# Shaping a minibinder against a flavin reductase family protein

A tyrosine on a β-strand marks this site on a flavin reductase family protein from Actinomycetes, where it joins a phenylalanine and several small residues in a largely nonpolar patch. All structures and binding outcomes described here are computer predictions, not measurements.

Target: MIQDRQTAPPLPRPDLRRAFGQFPSGVTAIAALVDGTALGIAVSSFTTVSLDPPLVSICVMETSRTWERLRTADRIGVSVLGAEHAETARRLAAPAEHRFTAEDWCAGDGGAIRFTGTPAWLECSLEQEIPAGDHVLALLRIRRVESDAAVLPLVYHASGFHRLAH

Starting minibinder: MNDESYTPEERREFVEAIIAFVRAQQKRLGYLDESFDEIVEKIRELGDDSLESFKALKEYLIDEGFDFFLHNFERGRYPV

This is the structural model for those sequences.
Amino acid sequence: MIQDRQTAPPLPRPDLRRAFGQFPSGVTAIAALVDGTALGIAVSSFTTVSLDPPLVSICVMETSRTWERLRTADRIGVSVLGAEHAETARRLAAPAEHRFTAEDWCAGDGGAIRFTGTPAWLECSLEQEIPAGDHVLALLRIRRVESDAAVLPLVYHASGFHRLAH
Amino acid sequence: MNDESYTPEERREFVEAIIAFVRAQQKRLGYLDESFDEIVEKIRELGDDSLESFKALKEYLIDEGFDFFLHNFERGRYPV
């Protein structure tokens, strides 16, 4: 159906934006070598999906120049960023030439990039992409996982990067 | 295009927000990096009131890789 004949008025954009702005999230770095070049983005849309099969998801812009290339990688690294990684997140949210200038990352044999000192890292491959309006929901299959419960996570909320109290 | 749904006020809010975001990055990552000054200058150039310039601004930001800002601005979550 192209159009709902009994459409309600669209919800006001300011109301939606205010509501969405209240939702806290983690921050993940999605990164890999592609043709020998380190590529990556920070996303606030990561969530766990399934244990069997082991799946996570991210929601990225359909127009993302970085995702357009990252999606071709054999292995994609997903780093759950820690409380000490606000600067890493800011670099990954900057233009591409600034993203990998620090010495806080490395690549594995399959090209997945890992940031050091994170609470969790997942080595993934692209399982499926689902169109979702102006975004794509990417399902990533976890191939390898490492975690460190002693490292507290970075939190994104109210347009800022935060640490948990403790 | 969804750009046409923005009021002039919303376009000004967008321009102010992306400039604030870029200046926050400049402050945190490298105040002396002149590339951030050039980006702000380009944003101001493209951020006038015309719809054509606003569309060009969004394309510029996509090309420069401001994915995190663009994703979060529409969701009321843009970083500062």

The binder's fourth helix placed Phe68 against that tyrosine, target Tyr156, and against target Ala42, Val43, Ser44, Ala93 and Phe161. Its first helix lay beside target Arg90 and its third beside target Arg65. Each variant was compared with the parent sequence, the best design up to that point, and every mutation was in the binder.

## The third helix and the tail

Phe36Asn, Ile62His and Gly76Gln together were predicted to be strongly deleterious. Phe36 had packed on target His98 and Ile62 on target Thr63 and Arg65, while Gly76 only grazed the surface. Making both hydrophobic residues polar may have been costly, but the variant had no reliable pose to inspect.

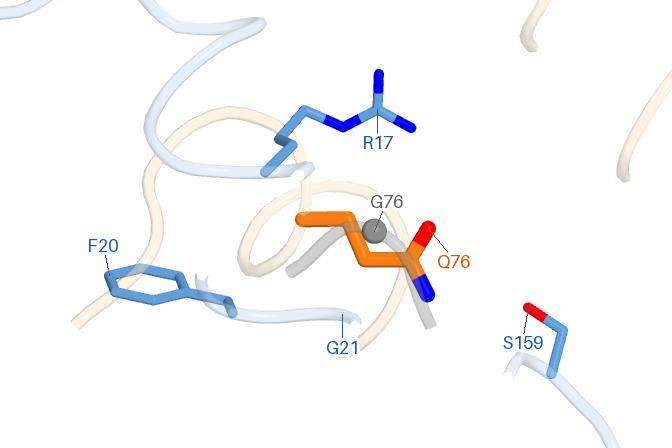
Gly76Gln laid onto the parent's pose near target Arg17, Phe20, Gly21 and Ser159, with the old side chain gray, the new one orange and target residues blue. In every panel, a dashed line is a polar contact in that particular model; the text counts only contacts that most of the models share.

Ile62Glu with Arg75Tyr was expected to give a much weaker binder. Arg75 had rested on target Phe20 and made a backbone hydrogen bond with target Gly21. The model could not place this variant confidently, so neither the new charge nor the new ring could be singled out.

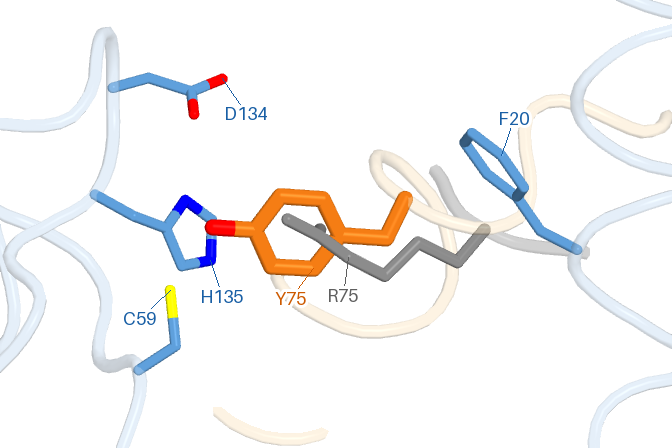
Arg75Tyr laid onto the parent's pose near target Phe20, Cys59, Asp134 and His135.

The pair Ile62Leu and Arg75Gln was predicted to be deleterious. Both new residues kept their predecessors' contacts. Elsewhere, binder Phe68 lost its packing on target Ser44 and binder His71 gained packing on target His135, shifts that did not clearly explain the result.

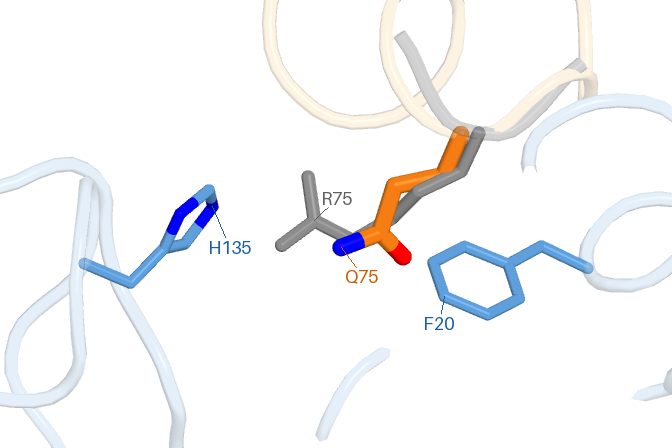
Arg75Gln beside target Phe20 and His135.

Combining Ala24Glu and Arg77Gln was predicted to be beneficial. Arg77 had packed on target Phe20, Gly21 and Tyr156, with hydrogen bonds to target Ser25 and Tyr156. The shorter, uncharged Gln77 kept the Tyr156 packing and hydrogen-bonded to the target's Gly21 backbone. Glu24 just reached target Arg90, where alanine had made no steady contact. Both changes made the binder less positive, which may suit this arginine-rich site, and both entered the parent sequence.

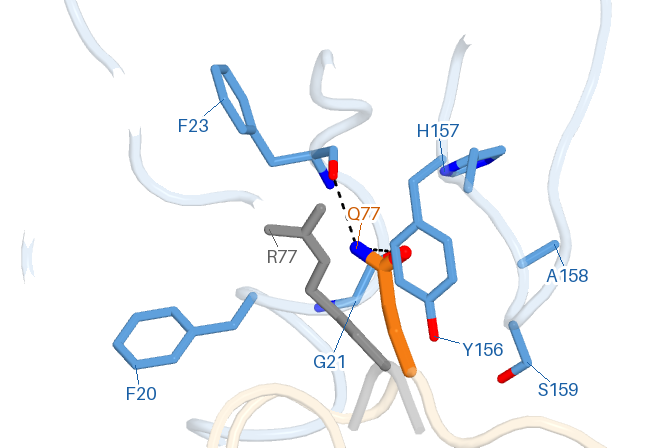
Arg77Gln among target Phe20, Gly21, Phe23, Tyr156 and Ser159.

## Around the fourth helix

A variant carrying Phe21Ala and Asp67Lys was expected to be a far weaker binder. Binder Phe21 had only brushed target Ala93, whereas Asp67 had packed on target Met61 and hydrogen-bonded to target Ser64. No dependable pose emerged. Lysine may fit poorly where a short acid accepted a hydrogen bond, or losing the ring may have loosened the binder's fold.

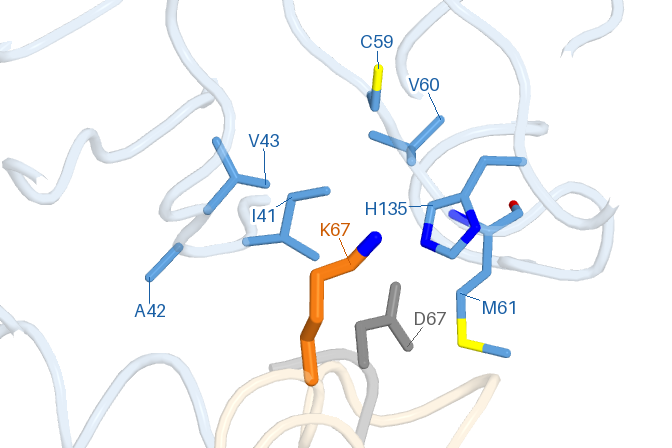
Asp67Lys near target Ile41, Val43, Met61 and His135.

For Ile62Lys with Asp67Leu, the predicted effect was deleterious. Lys62 lost the packing on target Arg65, perhaps through charge repulsion, and scarcely touched target Thr63. Leu67 packed on target Met61 and Ser64, but its hydrocarbon side chain could not retain the hydrogen bond.

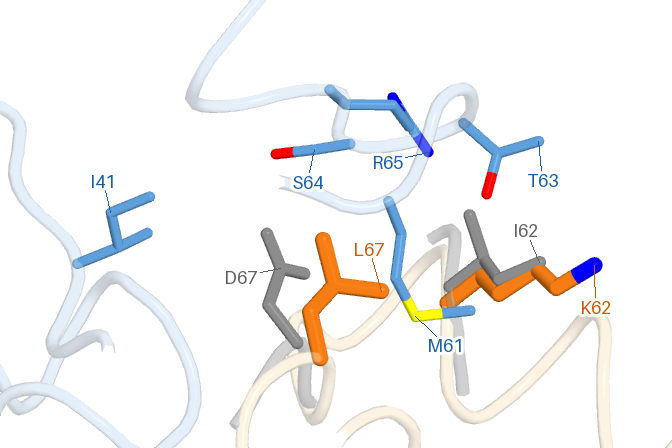
Asp67Leu and Ile62Lys beside target Ile41, Met61, Thr63, Ser64 and Arg65.

Phe68Trp, Phe73Gly and Gln77Leu were together predicted to be highly deleterious. Tryptophan may have been too large for the patch Phe68 occupied, glycine removed the ring that lay on target Arg17, and leucine lacked glutamine's hydrogen-bonding amide. Without a trustworthy pose, these remained possibilities.

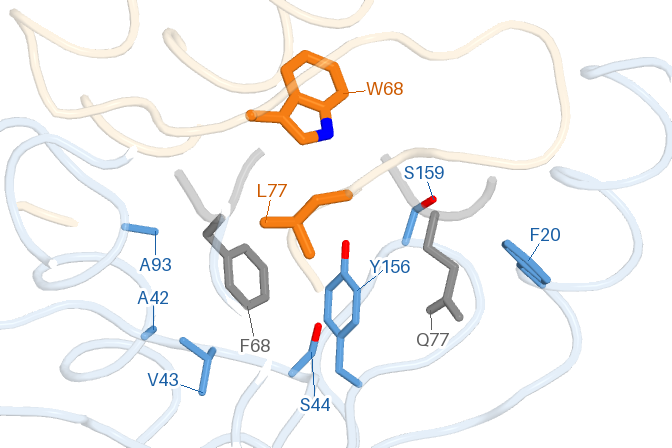
Gln77Leu and Phe68Trp laid onto the parent's pose near target Phe20, Val43, Ala93 and Tyr156.

Introducing Glu74Tyr and Gly76Leu was expected to make a much weaker binder. Both original residues had only skimmed the target around Arg17, and the variant's placement was uncertain. Both glycine replacements came in poorly performing variants, so the binder's loop may need glycine's backbone freedom, although neither was tested alone.

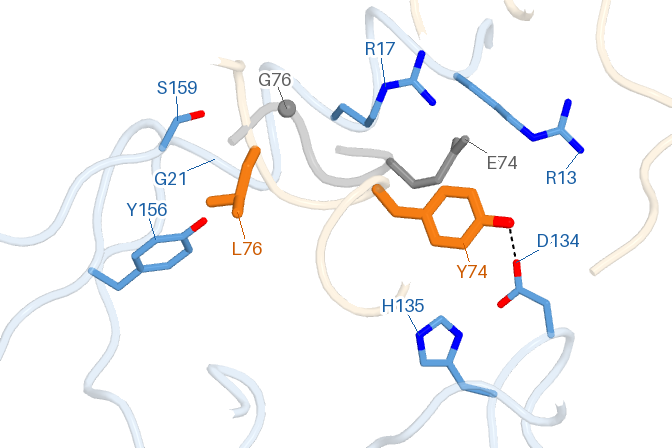
Glu74Tyr and Gly76Leu near target Arg13, Arg17, Gly21 and Asp134.

With Glu64Leu, Tyr78Ile and Pro79Thr, the design was expected to be a stronger binder. Leu64, like the glutamate, barely reached target Pro95, Ala96 and Arg99. The tail, however, rearranged: Ile78 packed on target Tyr156 and hydrogen-bonded through its backbone to target Arg17, while Thr79 took over Tyr78's backbone bond to target Ser159. Replacing proline frees a backbone NH, which may have helped. Despite a lost hydrogen bond from binder Ser35 to target His98, all three mutations were carried forward.

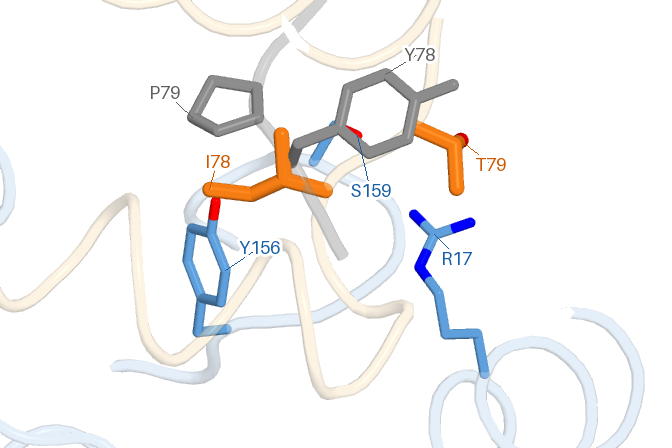
Tyr78Ile and Pro79Thr beside target Arg17, Tyr156 and Ser159.

Ser35Val, Phe73Tyr and Arg75His were predicted to be neutral as a set. Tyr73 kept the contacts with target Arg17, and His75 those with target Phe20 and Gly21. Val35 packed on target His98 as binder Phe36 let go. New hydrogen bonds elsewhere came with the loss of binder Glu13's salt bridge to target Arg17, and the parent sequence was retained.

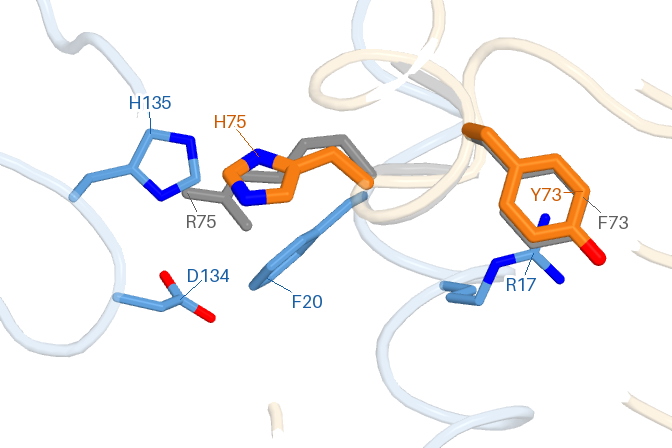
Arg75His and Phe73Tyr near target Arg17, Phe20, Asp134 and His135.

The combination of Ser35Lys, Asp67Glu and Phe68Leu was predicted to be strongly deleterious. Lys35 gained a salt bridge with target Glu97, and Glu67 gained one with target Arg99 along with hydrogen bonds to target Thr66, while leaving target Met61. Leu68 still touched target Ala42, Val43 and Ala93 but no longer reached Tyr156 or Phe161, and binder Ile78 also lost Tyr156. The added polar contacts apparently could not make up for the lost packing.

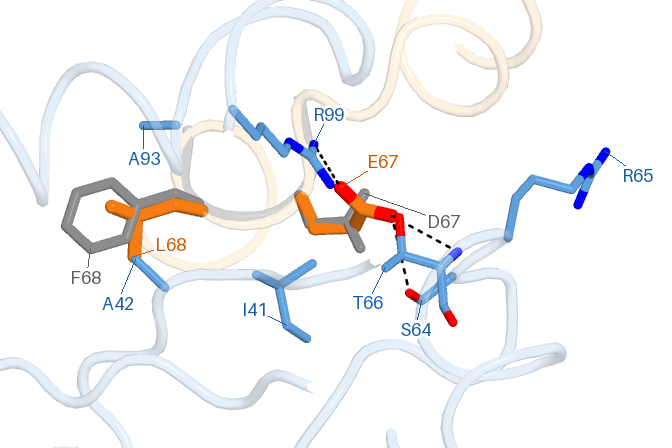
Phe68Leu and Asp67Glu among target Ile41, Ala42, Ser64, Thr66, Ala93 and Arg99.

A far weaker binder was expected from Leu64Val, His71Asn and Gln77Ala. Val64 remained peripheral. Asn71 shifted toward target Val60 and Met61, giving up the ring packing on target His135. Ala77 lost glutamine's packing on target Gly21 and Tyr156 and its hydrogen bonds to the target's Phe23 and Ser159 backbones. Binder Arg75 also left target Phe20 and Gly21, suggesting that the whole segment had slipped.

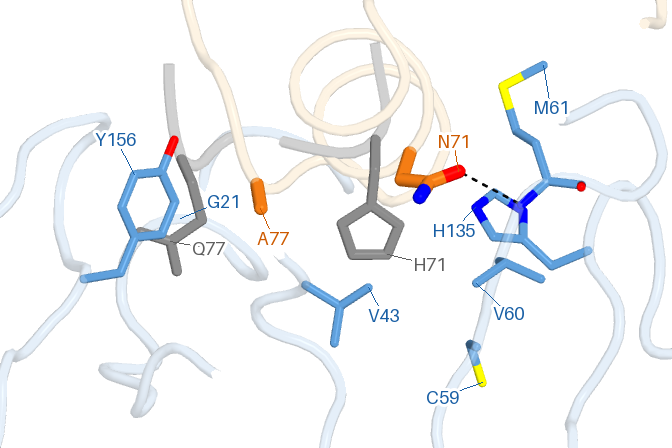
His71Asn and Gln77Ala near target Gly21, Val60, Met61, His135 and Tyr156.

## The first helix

Asp3Tyr, Gln25Tyr and Leu29Gln were predicted to be very deleterious in combination. Position 3 made no steady contact either way. Tyr25 kept the packing on target Ala94 but lost the amide's hydrogen bonds to the target's Arg90 and Ala93 backbones. Gln29 gave up leucine's packing on target Arg90 and Arg91, whose long aliphatic stems can accommodate a nonpolar neighbor. Binder Phe36, Ile62 and Phe73 also lost packing, so the disturbance seemed to spread.

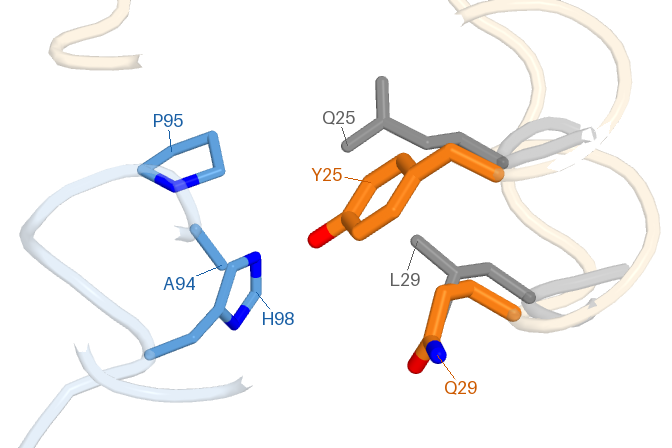
Gln25Tyr and Leu29Gln near target Ala94, Pro95 and His98, with the old binder laid onto the new pose.

## Facing target Arg65, Asp134 and His135

Pairing Asp63Arg with Glu74Pro was expected to yield a much weaker binder. Asp63 had formed a salt bridge with target Arg65, which a second arginine would tend to repel. Proline removed the like-charge approach of Glu74 to target Asp134 but may have distorted the helix. No convincing pose was found.

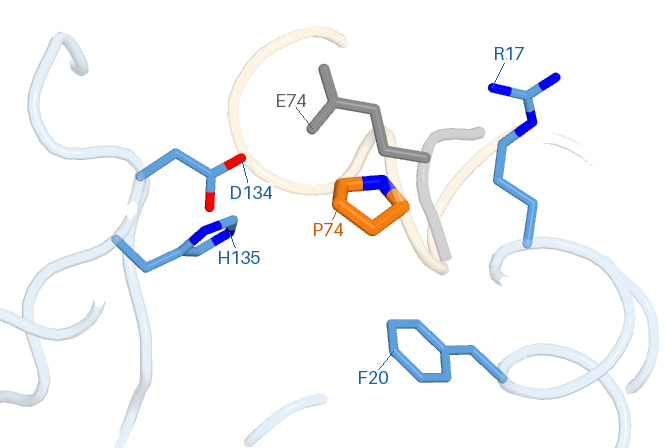
Glu74Pro near target Arg17, Phe20, Asp134 and His135.

The predicted effect of Glu74Gln, Arg75Met and Gln77Tyr was neutral. Gln74 replaced the like-charge approach with a hydrogen bond to target Asp134. Met75 kept target Phe20 but lost the Gly21 bond, and Tyr77 traded target Tyr156 and Phe23 for packing on Phe20. Binder Glu13 again lost its salt bridge. Gains and losses may have cancelled, and the parent sequence stood.

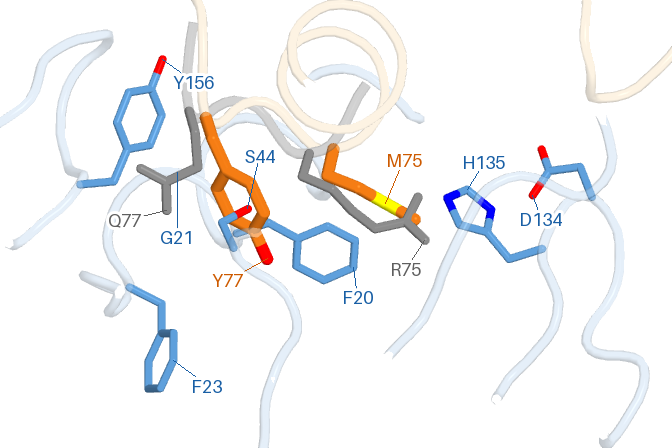
Gln77Tyr and Arg75Met among target Phe20, Gly21, Phe23 and Tyr156.

Phe66Glu, Leu70Asn and His71Leu were predicted to be severely deleterious. The original residues had packed on target Pro95, Met61 and His135, respectively, and His71 had also hydrogen-bonded to His135. The mutations put polar groups at the nonpolar contacts and removed that hydrogen-bonding ring, though the pose was too uncertain to apportion the effect.

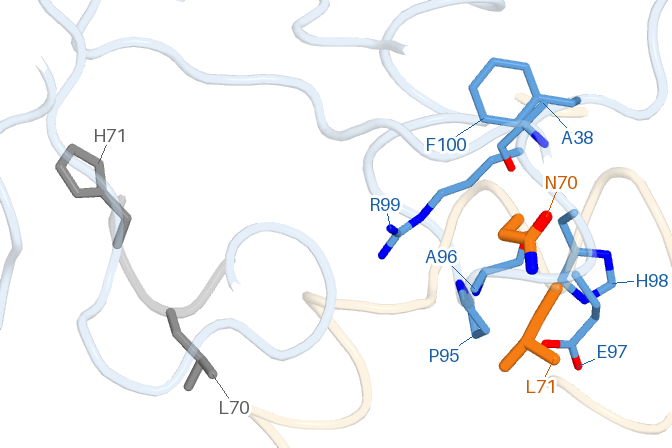
His71Leu and Leu70Asn laid onto the parent's pose, with target Pro95, Ala96, His98 and Arg99 drawn.

## The interface as a whole

The best design carried Ala24Glu, Glu64Leu, Arg77Gln, Tyr78Ile and Pro79Thr. It was expected to be a far stronger binder than the starting sequence, and its confidently modelled interface included a salt bridge from Glu24 to target Arg90.

Final minibinder: MNDESYTPEERREFVEAIIAFVREQQKRLGYLDESFDEIVEKIRELGDDSLESFKALKEYLIDLGFDFFLHNFERGQITV

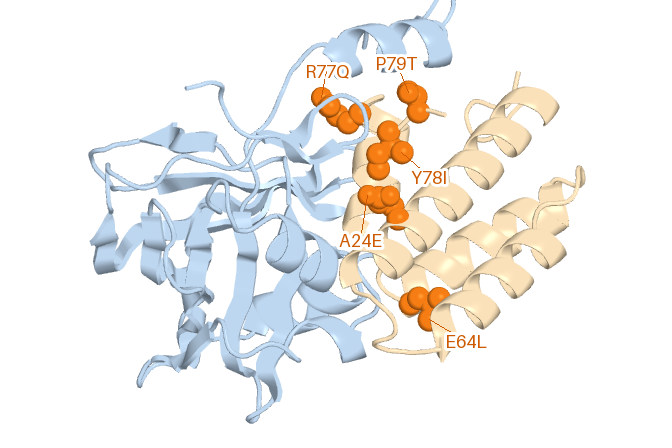
The final complex, with the target pale blue, the binder pale orange and the side chains that differ from the start as orange spheres.

Because mutations always came in groups, the preferences at individual positions are inferences. The predictions favor phenylalanine at binder position 68, against target Tyr156 and Phe161, flanked by a short acid at 67 for target Ser64 and histidine at 71 for target His135. They favor hydrophobic side chains at binder positions 29, 62, 66 and 70, glutamine at 25 to bond with the target's backbone, and acids at 24 and 63 facing target Arg90 and Arg65.

In the binder's tail, the predictions favor Gly76, Gln77, Ile78 and Thr79. Some variation appeared tolerable nearby, including tyrosine at 73 or 77, glutamine at 74, and histidine or methionine at 75. They argue against resizing Phe68, trimming position 77 to alanine, putting proline in the fourth helix, placing positive charge beside target Arg65, or giving up aromatic packing for extra salt bridges.